Biochemist: What is the target, and where does the binder sit?

Structural biologist: It is eukaryotic translation elongation factor 1 epsilon-1. The site spans Glu103 to Tyr111, Arg144 to Pro153, and Lys166 to Thr172. The structures and binding changes here are all computed, with no laboratory measurement.

Biochemist: The target sequence is: MAAAAELKLLEKSLGLSKGNKYSAQGERQIPVLQINNGPSLTGLTTIATHLVKQANKEHLLGSTAEEKAMVQQWLEYRVTQVDRHSTKEDAHTLLKDLNSYLEDKVYLTGYNLTLADILLYYGLHRFIVDLTVQEKEKYLNVSRWFCHIQHYPGIRQHLSTVVFVKNRLYATSH

The starting minibinder is: MSLIEEIIEKFKQLPVGDFGWFYEVYEAEDEEEALDIFRYYFKRLKKYSKNPELLKEIEELLQ

Co-folded model of the target and the binder:
Amino acid sequence: MAAAAELKLLEKSLGLSKGNKYSAQGERQIPVLQINNGPSLTGLTTIATHLVKQANKEHLLGSTAEEKAMVQQWLEYRVTQVDRHSTKEDAHTLLKDLNSYLEDKVYLTGYNLTLADILLYYGLHRFIVDLTVQEKEKYLNVSRWFCHIQHYPGIRQHLSTVVFVKNRLYATSH
Amino acid sequence: MSLIEEIIEKFKQLPVGDFGWFYEVYEAEDEEEALDIFRYYFKRLKKYSKNPELLKEIEELLQ
Repeated sequence: MAAAAELKLLEKSLGLSKGNKYSAQGERQIPVLQINNGPSLTGLTTIATHLVKQANKEHLLGSTAEEKAMVQQWLEYRVTQVDRHSTKEDAHTLLKDLNSYLEDKVYLTGYNLTLADILLYYGLHRFIVDLTVQEKEKYLNVSRWFCHIQHYPGIRQHLSTVVFVKNRLYATSH
Repeated sequence: MSLIEEIIEKFKQLPVGDFGWFYEVYEAEDEEEALDIFRYYFKRLKKYSKNPELLKEIEELLQ
């Protein structure tokens, strides 16, 4: 998904009615947002953080200092690990590691939905949509997390719904 | 008040802020699936509570 299209998707998920206009910079097409009477913001995570504040939803950036640091780590992970890998083999390495990480968590920072969950959901959608049933079962914690995020009100919107076999998602959680 | 609603009210007493996953419980096909969903989330959320009586009450409801 192009960064400008993802930022438009994020605007709607945050409930922003006023659309921003984004330009792109360089060969990587890094998004840029010019703030009226203010700075120029460059990069997906910088702009996304701005949009969260614009929507008056700063709790999505974390509530404690520890949660805020974790959110920033995940935003960097999105840019440095998820967006830079395009092969299926790289995606499976990412999913394996994420699956292990989510073993004891509800959301990426633990127990609260944050911007990290939203942006990682958007960044992984292209990989998860192509998984087989067997691969979804292999990455069961990722599948539970993704299934939950995609049904969280206002997040998925026009993105295709990834189908999961629901009676297998939770049947082994004992 | 149903067993499911009683469990929801107990979960809301945990010191966690987001219960957006409750819709999954409401969409469960039967009570056993709903209980499995609660057991999944409780396993991951119980470590954030310092209220052992609440945790015991939830565990008993989830048996």

So residues numbered above 100 are the target's, the rest the binder's, and each round is compared with the best design so far, the parent sequence.

True or false: Tyr23→Arg in helix 2, with Lys43→Met, Arg44→Tyr and Lys47→Arg in helix 3, changes binding very little.

Structural biologist: False; predicted binding deteriorates sharply. Tyr23 originally meets target His148 and His151, Arg44 hydrogen-bonds to Glu103's backbone, and Lys47 pairs with Asp104. The variant has no reliable placement, so blame can't be assigned.

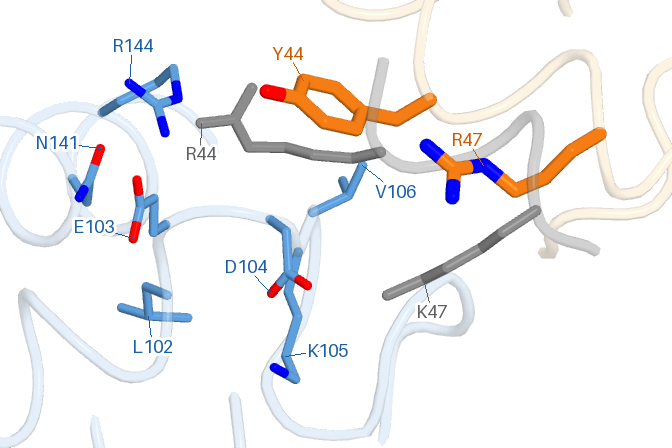
Arg44→Tyr and Lys47→Arg near target Glu103 and Asp104, with old side chains gray, new ones orange and target residues blue. In every panel, a dashed line is a polar contact in that particular model; some don't hold up in repeat predictions, and the text doesn't count them.

Biochemist: Is Asp36→Glu, in helix 3, worth synthesizing for tighter binding?

Structural biologist: Probably not; predicted binding looks unchanged. The longer acid only grazes target Tyr170, where aspartate rests, while binder Glu27 gains a salt bridge to Lys166. The starting sequence stays.

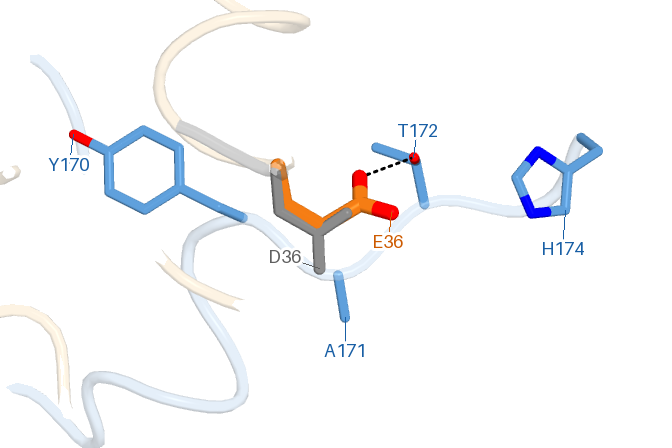
Asp36→Glu beside target Tyr170 and Thr172.

Biochemist: Tell me whether Glu6→Arg, Asp18→Glu, Gly20→His and Phe22→Glu affect binding.

Structural biologist: They seem to: modelled binding weakens. His20 reaches target Tyr152 and Pro153, but loop residue 18 loses Tyr107, and binder Tyr23 leaves His151. Those losses may outweigh the gain. Positions 6 and 22 make no lasting contact.

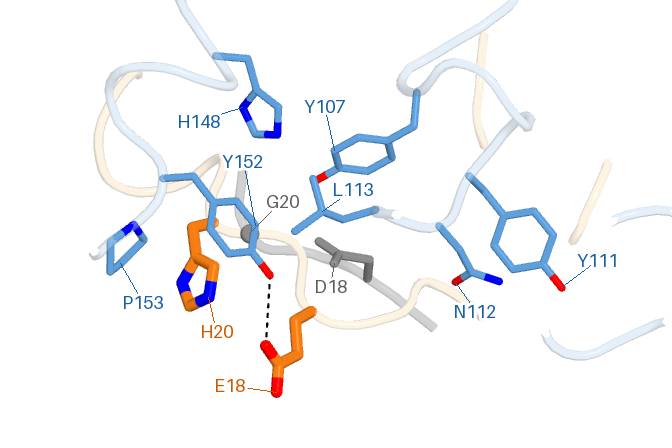
Asp18→Glu and Gly20→His near target Tyr107, Tyr152 and Pro153.

Biochemist: True or false: Val16→Pro, Gly20→Met, Phe22→Ala and Tyr40→Trp make little difference.

Structural biologist: False; predicted binding improves. In helix 2, Met20 covers target His148, Tyr152 and Pro153, where glycine offers almost nothing. In helix 3, Trp40's larger ring keeps Arg144 and Tyr170 and adds Val106. Pro16 touches Tyr111 as valine does. Burying more nonpolar surface plausibly helps, though no substitution is isolated. This becomes the parent sequence.

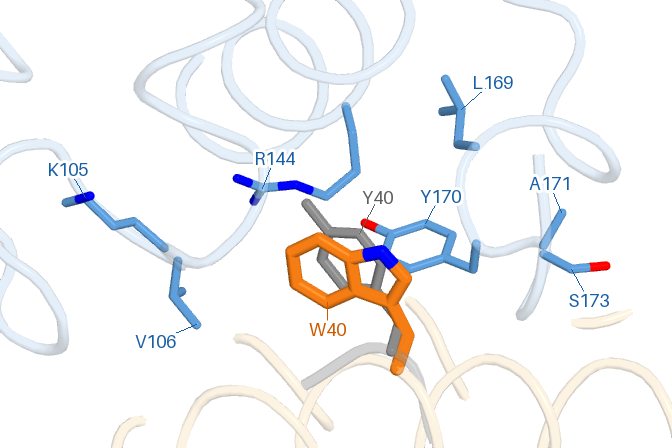
Tyr40→Trp among target Val106, Arg144 and Tyr170.

Biochemist: Is Phe38→Leu, in helix 3, worth making?

Structural biologist: Probably not; expected binding is about the same. Neither side chain steadily touches the target, although binder Pro15 loses contact with Tyr111. Phe38 stays.

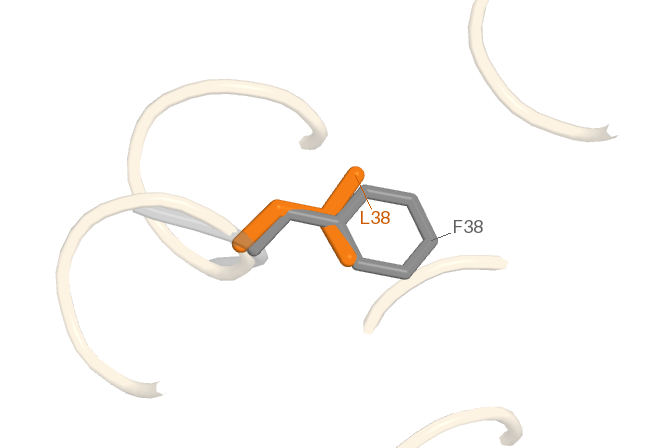
Phe38→Leu, with no target residue close enough to draw.

Biochemist: Does Leu45→Val, also in helix 3, affect binding?

Structural biologist: It seems to: predicted binding weakens. Leucine nestles against target Val106 and Tyr111, while valine, one carbon shorter, scarcely reaches either. This hydrophobic patch apparently needs the extra length.

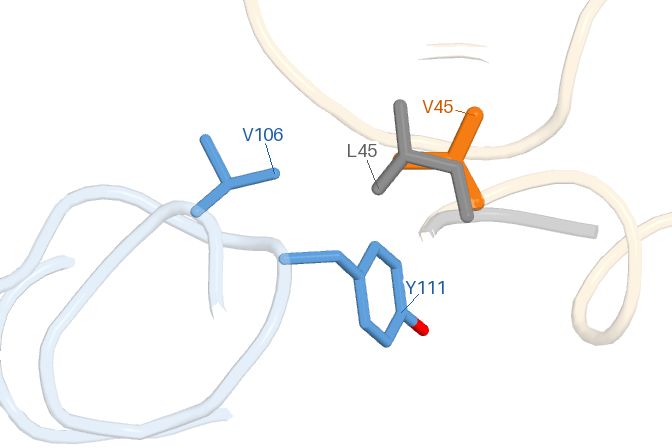
Leu45→Val facing target Val106 and Tyr111.

Biochemist: True or false: Glu24→Arg, Ile37→Thr, Arg44→Lys and Lys47→Arg barely alter binding.

Structural biologist: False; predicted binding falls steeply. Reversing the charge at 24, in helix 2, forfeits hydrogen bonds to target His148 and Tyr170. Lys44 lacks arginine's backbone hydrogen bond and salt bridge with Glu103, and Arg47 loses the pairing with Asp104. Thr37 still touches Tyr170. Keeping a positive charge does not guarantee keeping its partner.

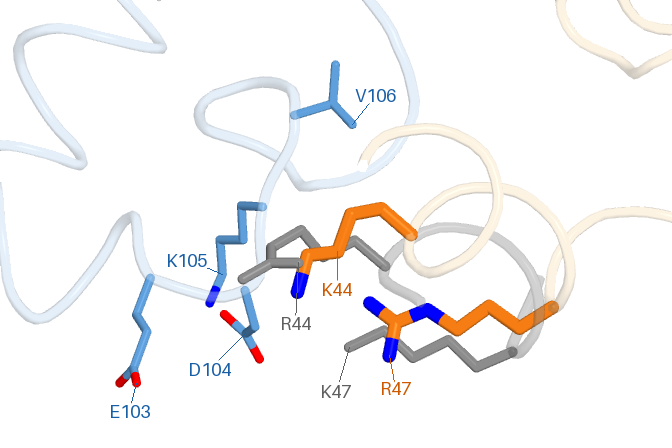
Arg44→Lys and Lys47→Arg near target Glu103 and Asp104.

Biochemist: Would you synthesize Asp18→Asn, Glu27→Val, Lys47→Leu and Tyr48→Phe together?

Structural biologist: No, the variant is predicted to bind worse. Val27 and Leu47 cannot form their predecessors' salt bridges to target Lys166 and Asp104, which may be the cost. Asn18 trades a hydrogen bond with Tyr107 for one with Tyr111's backbone, and Phe48 keeps Tyr111 but loses Gly110.

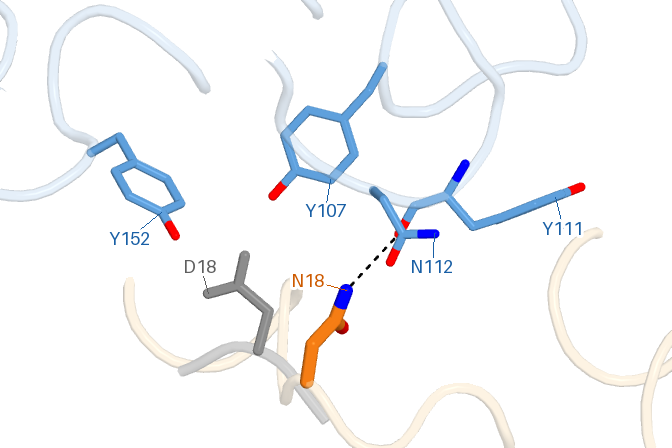
Asp18→Asn near target Tyr107 and Tyr111.

Biochemist: Tell me whether Phe11→Met, Pro15→Lys, Tyr23→Lys and Trp40→Val matter.

Structural biologist: They seem to: predicted binding is far weaker. In the parent sequence, Pro15 touches target Tyr111, Tyr23 touches His151, and Trp40 spans Val106, Arg144 and Tyr170. Removing those rings plausibly strips away packing, but the variant's position is too uncertain to tell.

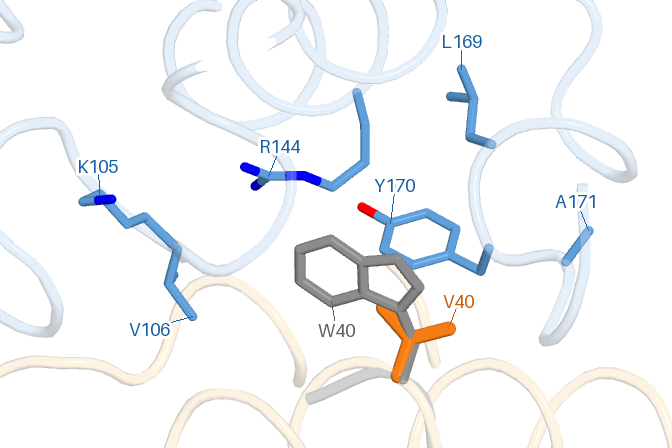
Trp40→Val, overlaid on the parent sequence's pose, near target Val106, Arg144 and Tyr170.

Biochemist: True or false: Tyr23→Gln, Glu24→Ala, Asp36→Gly and Arg39→Met change little.

Structural biologist: False; modelled binding deteriorates greatly. Gln23 loses target His151, and Ala24 cannot hydrogen-bond to His148 or Tyr170. Residues 36 and 39 have little or no contact to lose, so I suspect the helix 2 pair, though glycine could also destabilize helix 3.

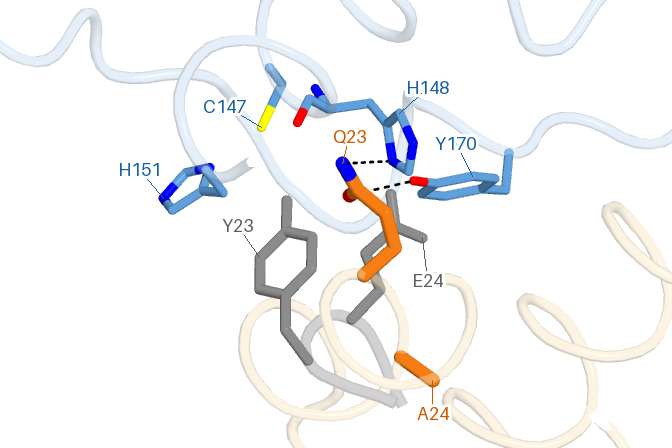
Glu24→Ala and Tyr23→Gln near target His148, His151 and Tyr170.

Biochemist: Is a variant with Asp18→Glu, Phe19→Gly, Met20→His and Trp40→Tyr worth making?

Structural biologist: No, it is expected to bind worse. Glu18 loses target Tyr107, His20 keeps Tyr152 but gives up His148 and Pro153, and Tyr40 no longer reaches Val106. That fits methionine and tryptophan filling these surfaces better, although Gly19 might also loosen helix 2.

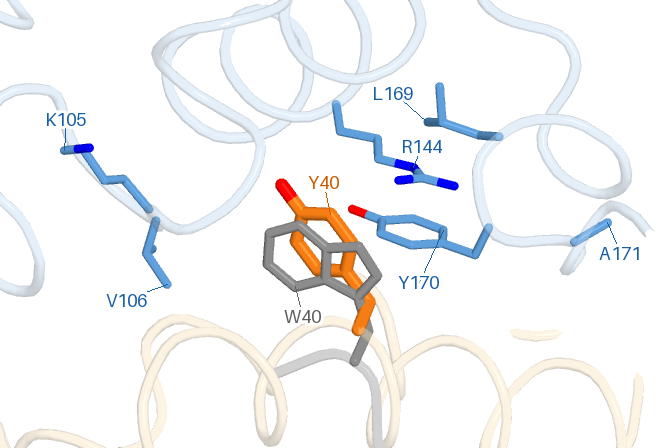
Trp40→Tyr near target Val106, Arg144 and Tyr170.

Biochemist: Does Glu27→Pro, in helix 2, affect binding?

Structural biologist: It seems to: predicted binding weakens. The backbone hydrogen bond to target Lys166 survives, but the salt bridge goes, the binder shifts, and its Glu24 loses His148 and Tyr170. Proline lacks the amide hydrogen a helix uses, so distortion may explain these wider effects.

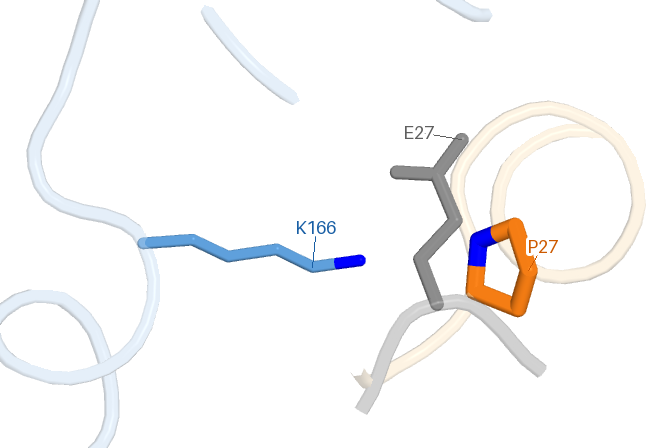
Glu27→Pro beside target Lys166.

Biochemist: True or false: Pro15→Phe, Asp18→Asn, Glu27→Gln and Glu29→Asp leave binding much as it is.

Structural biologist: False; predicted binding improves. In the loop before helix 2, Phe15 and Asn18 both lie against target Tyr111 and hydrogen-bond to it, and Pro16 adds a backbone bond. Gln27 keeps its backbone bond to Lys166, while Asp29, in the next loop, takes over the salt bridge. Asn18 also appears in an earlier, weaker variant, so the credit goes to the combination, now the parent sequence.

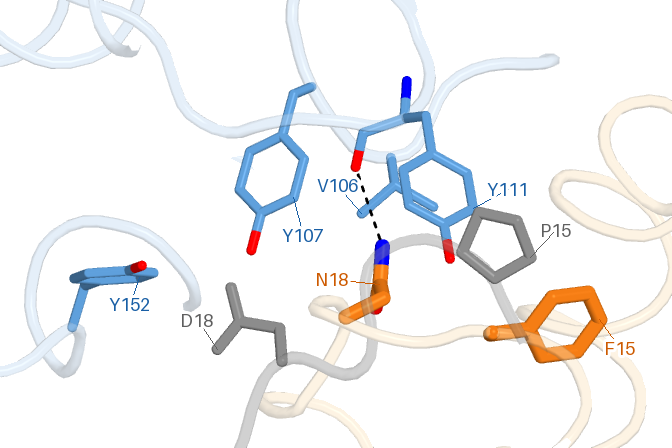
Asp18→Asn and Pro15→Phe near target Tyr107 and Tyr111.

Biochemist: Is Tyr26→Lys, in helix 2, worth synthesizing?

Structural biologist: Yes, likely worth it; predicted binding improves. Neither residue steadily touches the target. Binder Tyr23 regains His151, lost in the previous round, while Glu33 leaves Asn167, but the contacts don't clearly explain the gain. Lys26 joins the parent sequence.

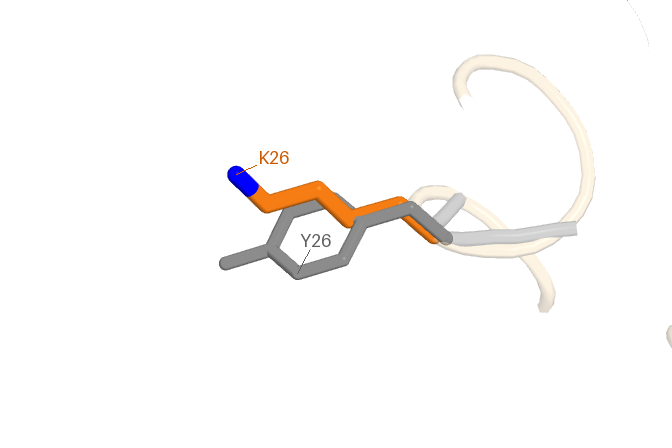
Tyr26→Lys, with no target residue near enough to draw.

Biochemist: Tell me whether Met20→Leu, Tyr23→Glu, Ile37→Thr and Leu45→Phe affect binding.

Structural biologist: They seem to: computed binding weakens drastically. Leu20, Thr37 and Phe45 keep their target partners, but Glu23 loses His151, and the backbone bonds from binder residues 15 and 16 to Tyr111 disappear. The missing tyrosine ring is one suspect; bulky Phe45 crowding Tyr111 is another.

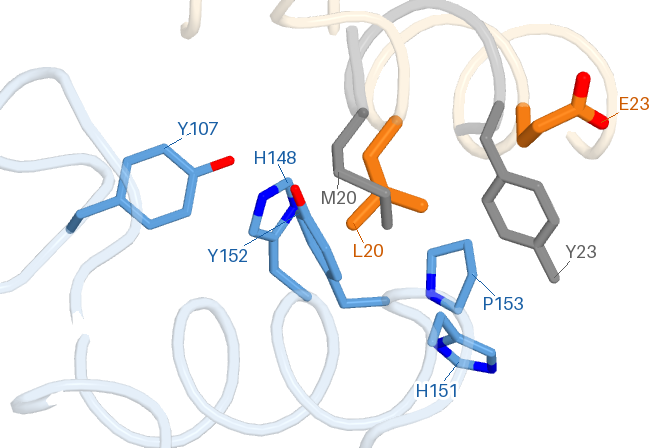
Met20→Leu and Tyr23→Glu near target His148, His151 and Tyr152.

Biochemist: True or false: Phe15→Met, Tyr23→Arg, Asp29→Leu and Arg44→His have little effect.

Structural biologist: False; predicted binding is much worse. These remove the rings facing target Tyr111 and His151 and the charges paired with Lys166 and Glu103. No dependable arrangement emerges, so the individual costs are unknown.

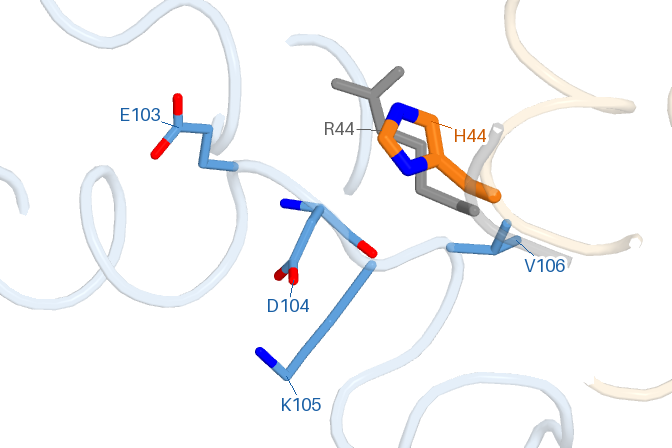
Arg44→His near target Glu103, Asp104 and Lys105.

Biochemist: Would you make Glu24→Met, Ile37→Phe, Trp40→Tyr and Arg44→Tyr together?

Structural biologist: No, expected binding is far poorer. Glu24, Ile37 and Trp40 surround target Tyr170, and Arg44 holds Glu103. The replacements are mostly nonpolar or aromatic and probably cannot supply the same polar bonds, but without a credible complex that remains an inference.

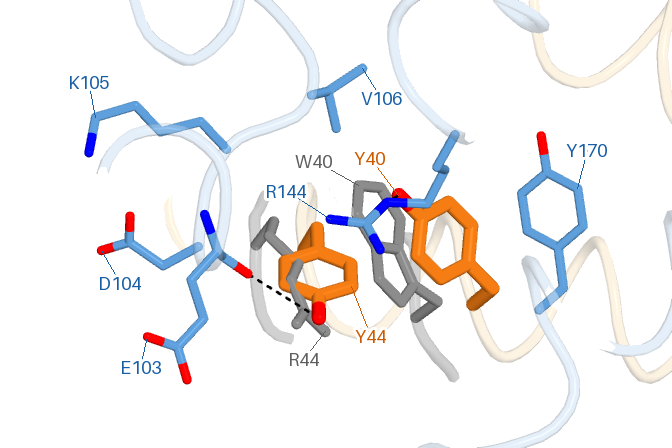
Arg44→Tyr and Trp40→Tyr near target Glu103, Val106, Arg144 and Tyr170.

Biochemist: Which design is best overall?

Structural biologist: The one from the Tyr26→Lys round, with a confidently modelled interface and far better predicted binding than the start. It carries Pro15→Phe, Val16→Pro, Asp18→Asn, Gly20→Met, Phe22→Ala, Tyr26→Lys, Glu27→Gln, Glu29→Asp and Tyr40→Trp.

Its sequence is: MSLIEEIIEKFKQLFPGNFMWAYEVKQADDEEEALDIFRWYFKRLKKYSKNPELLKEIEELLQ

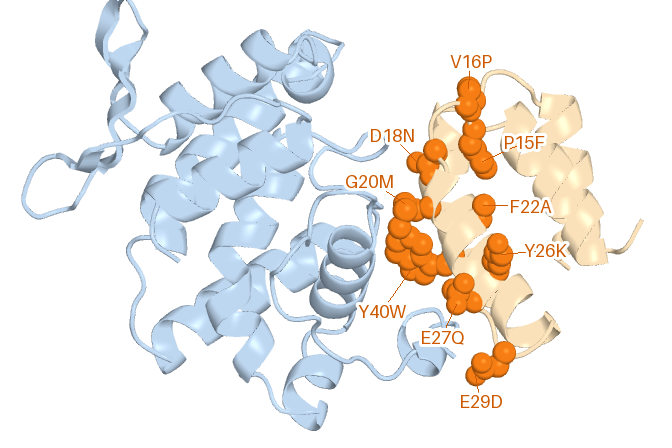
The final complex, with the target pale blue, the binder pale orange and side chains that differ from the start as orange spheres.

Biochemist: What does this target want from a binder?

Structural biologist: The predictions favor nonpolar coverage supported by well-placed polar bonds. For coverage, that means Phe15, Leu45 and Tyr48 around target Tyr111; flexible Met20 across His148, His151 and Tyr152; Tyr23's ring against His151; and Ile37, Trp40 and Tyr41 around Tyr170, the last two also reaching Val106. For polar bonds, they favor Glu24 and Tyr41 with His148 and Tyr170, Asn18 with Tyr111's backbone, Arg44 with Glu103, and an acid near Lys166, here Asp29.

They argue against shortening Leu45 or putting proline at 27. Every variant replacing Tyr23, Glu24 or Arg44 is predicted to bind far worse, though always alongside other substitutions. Positions 36 and 38 tolerate conservative changes, and the predicted gain from Lys26 suggests looking beyond the residues that touch the target.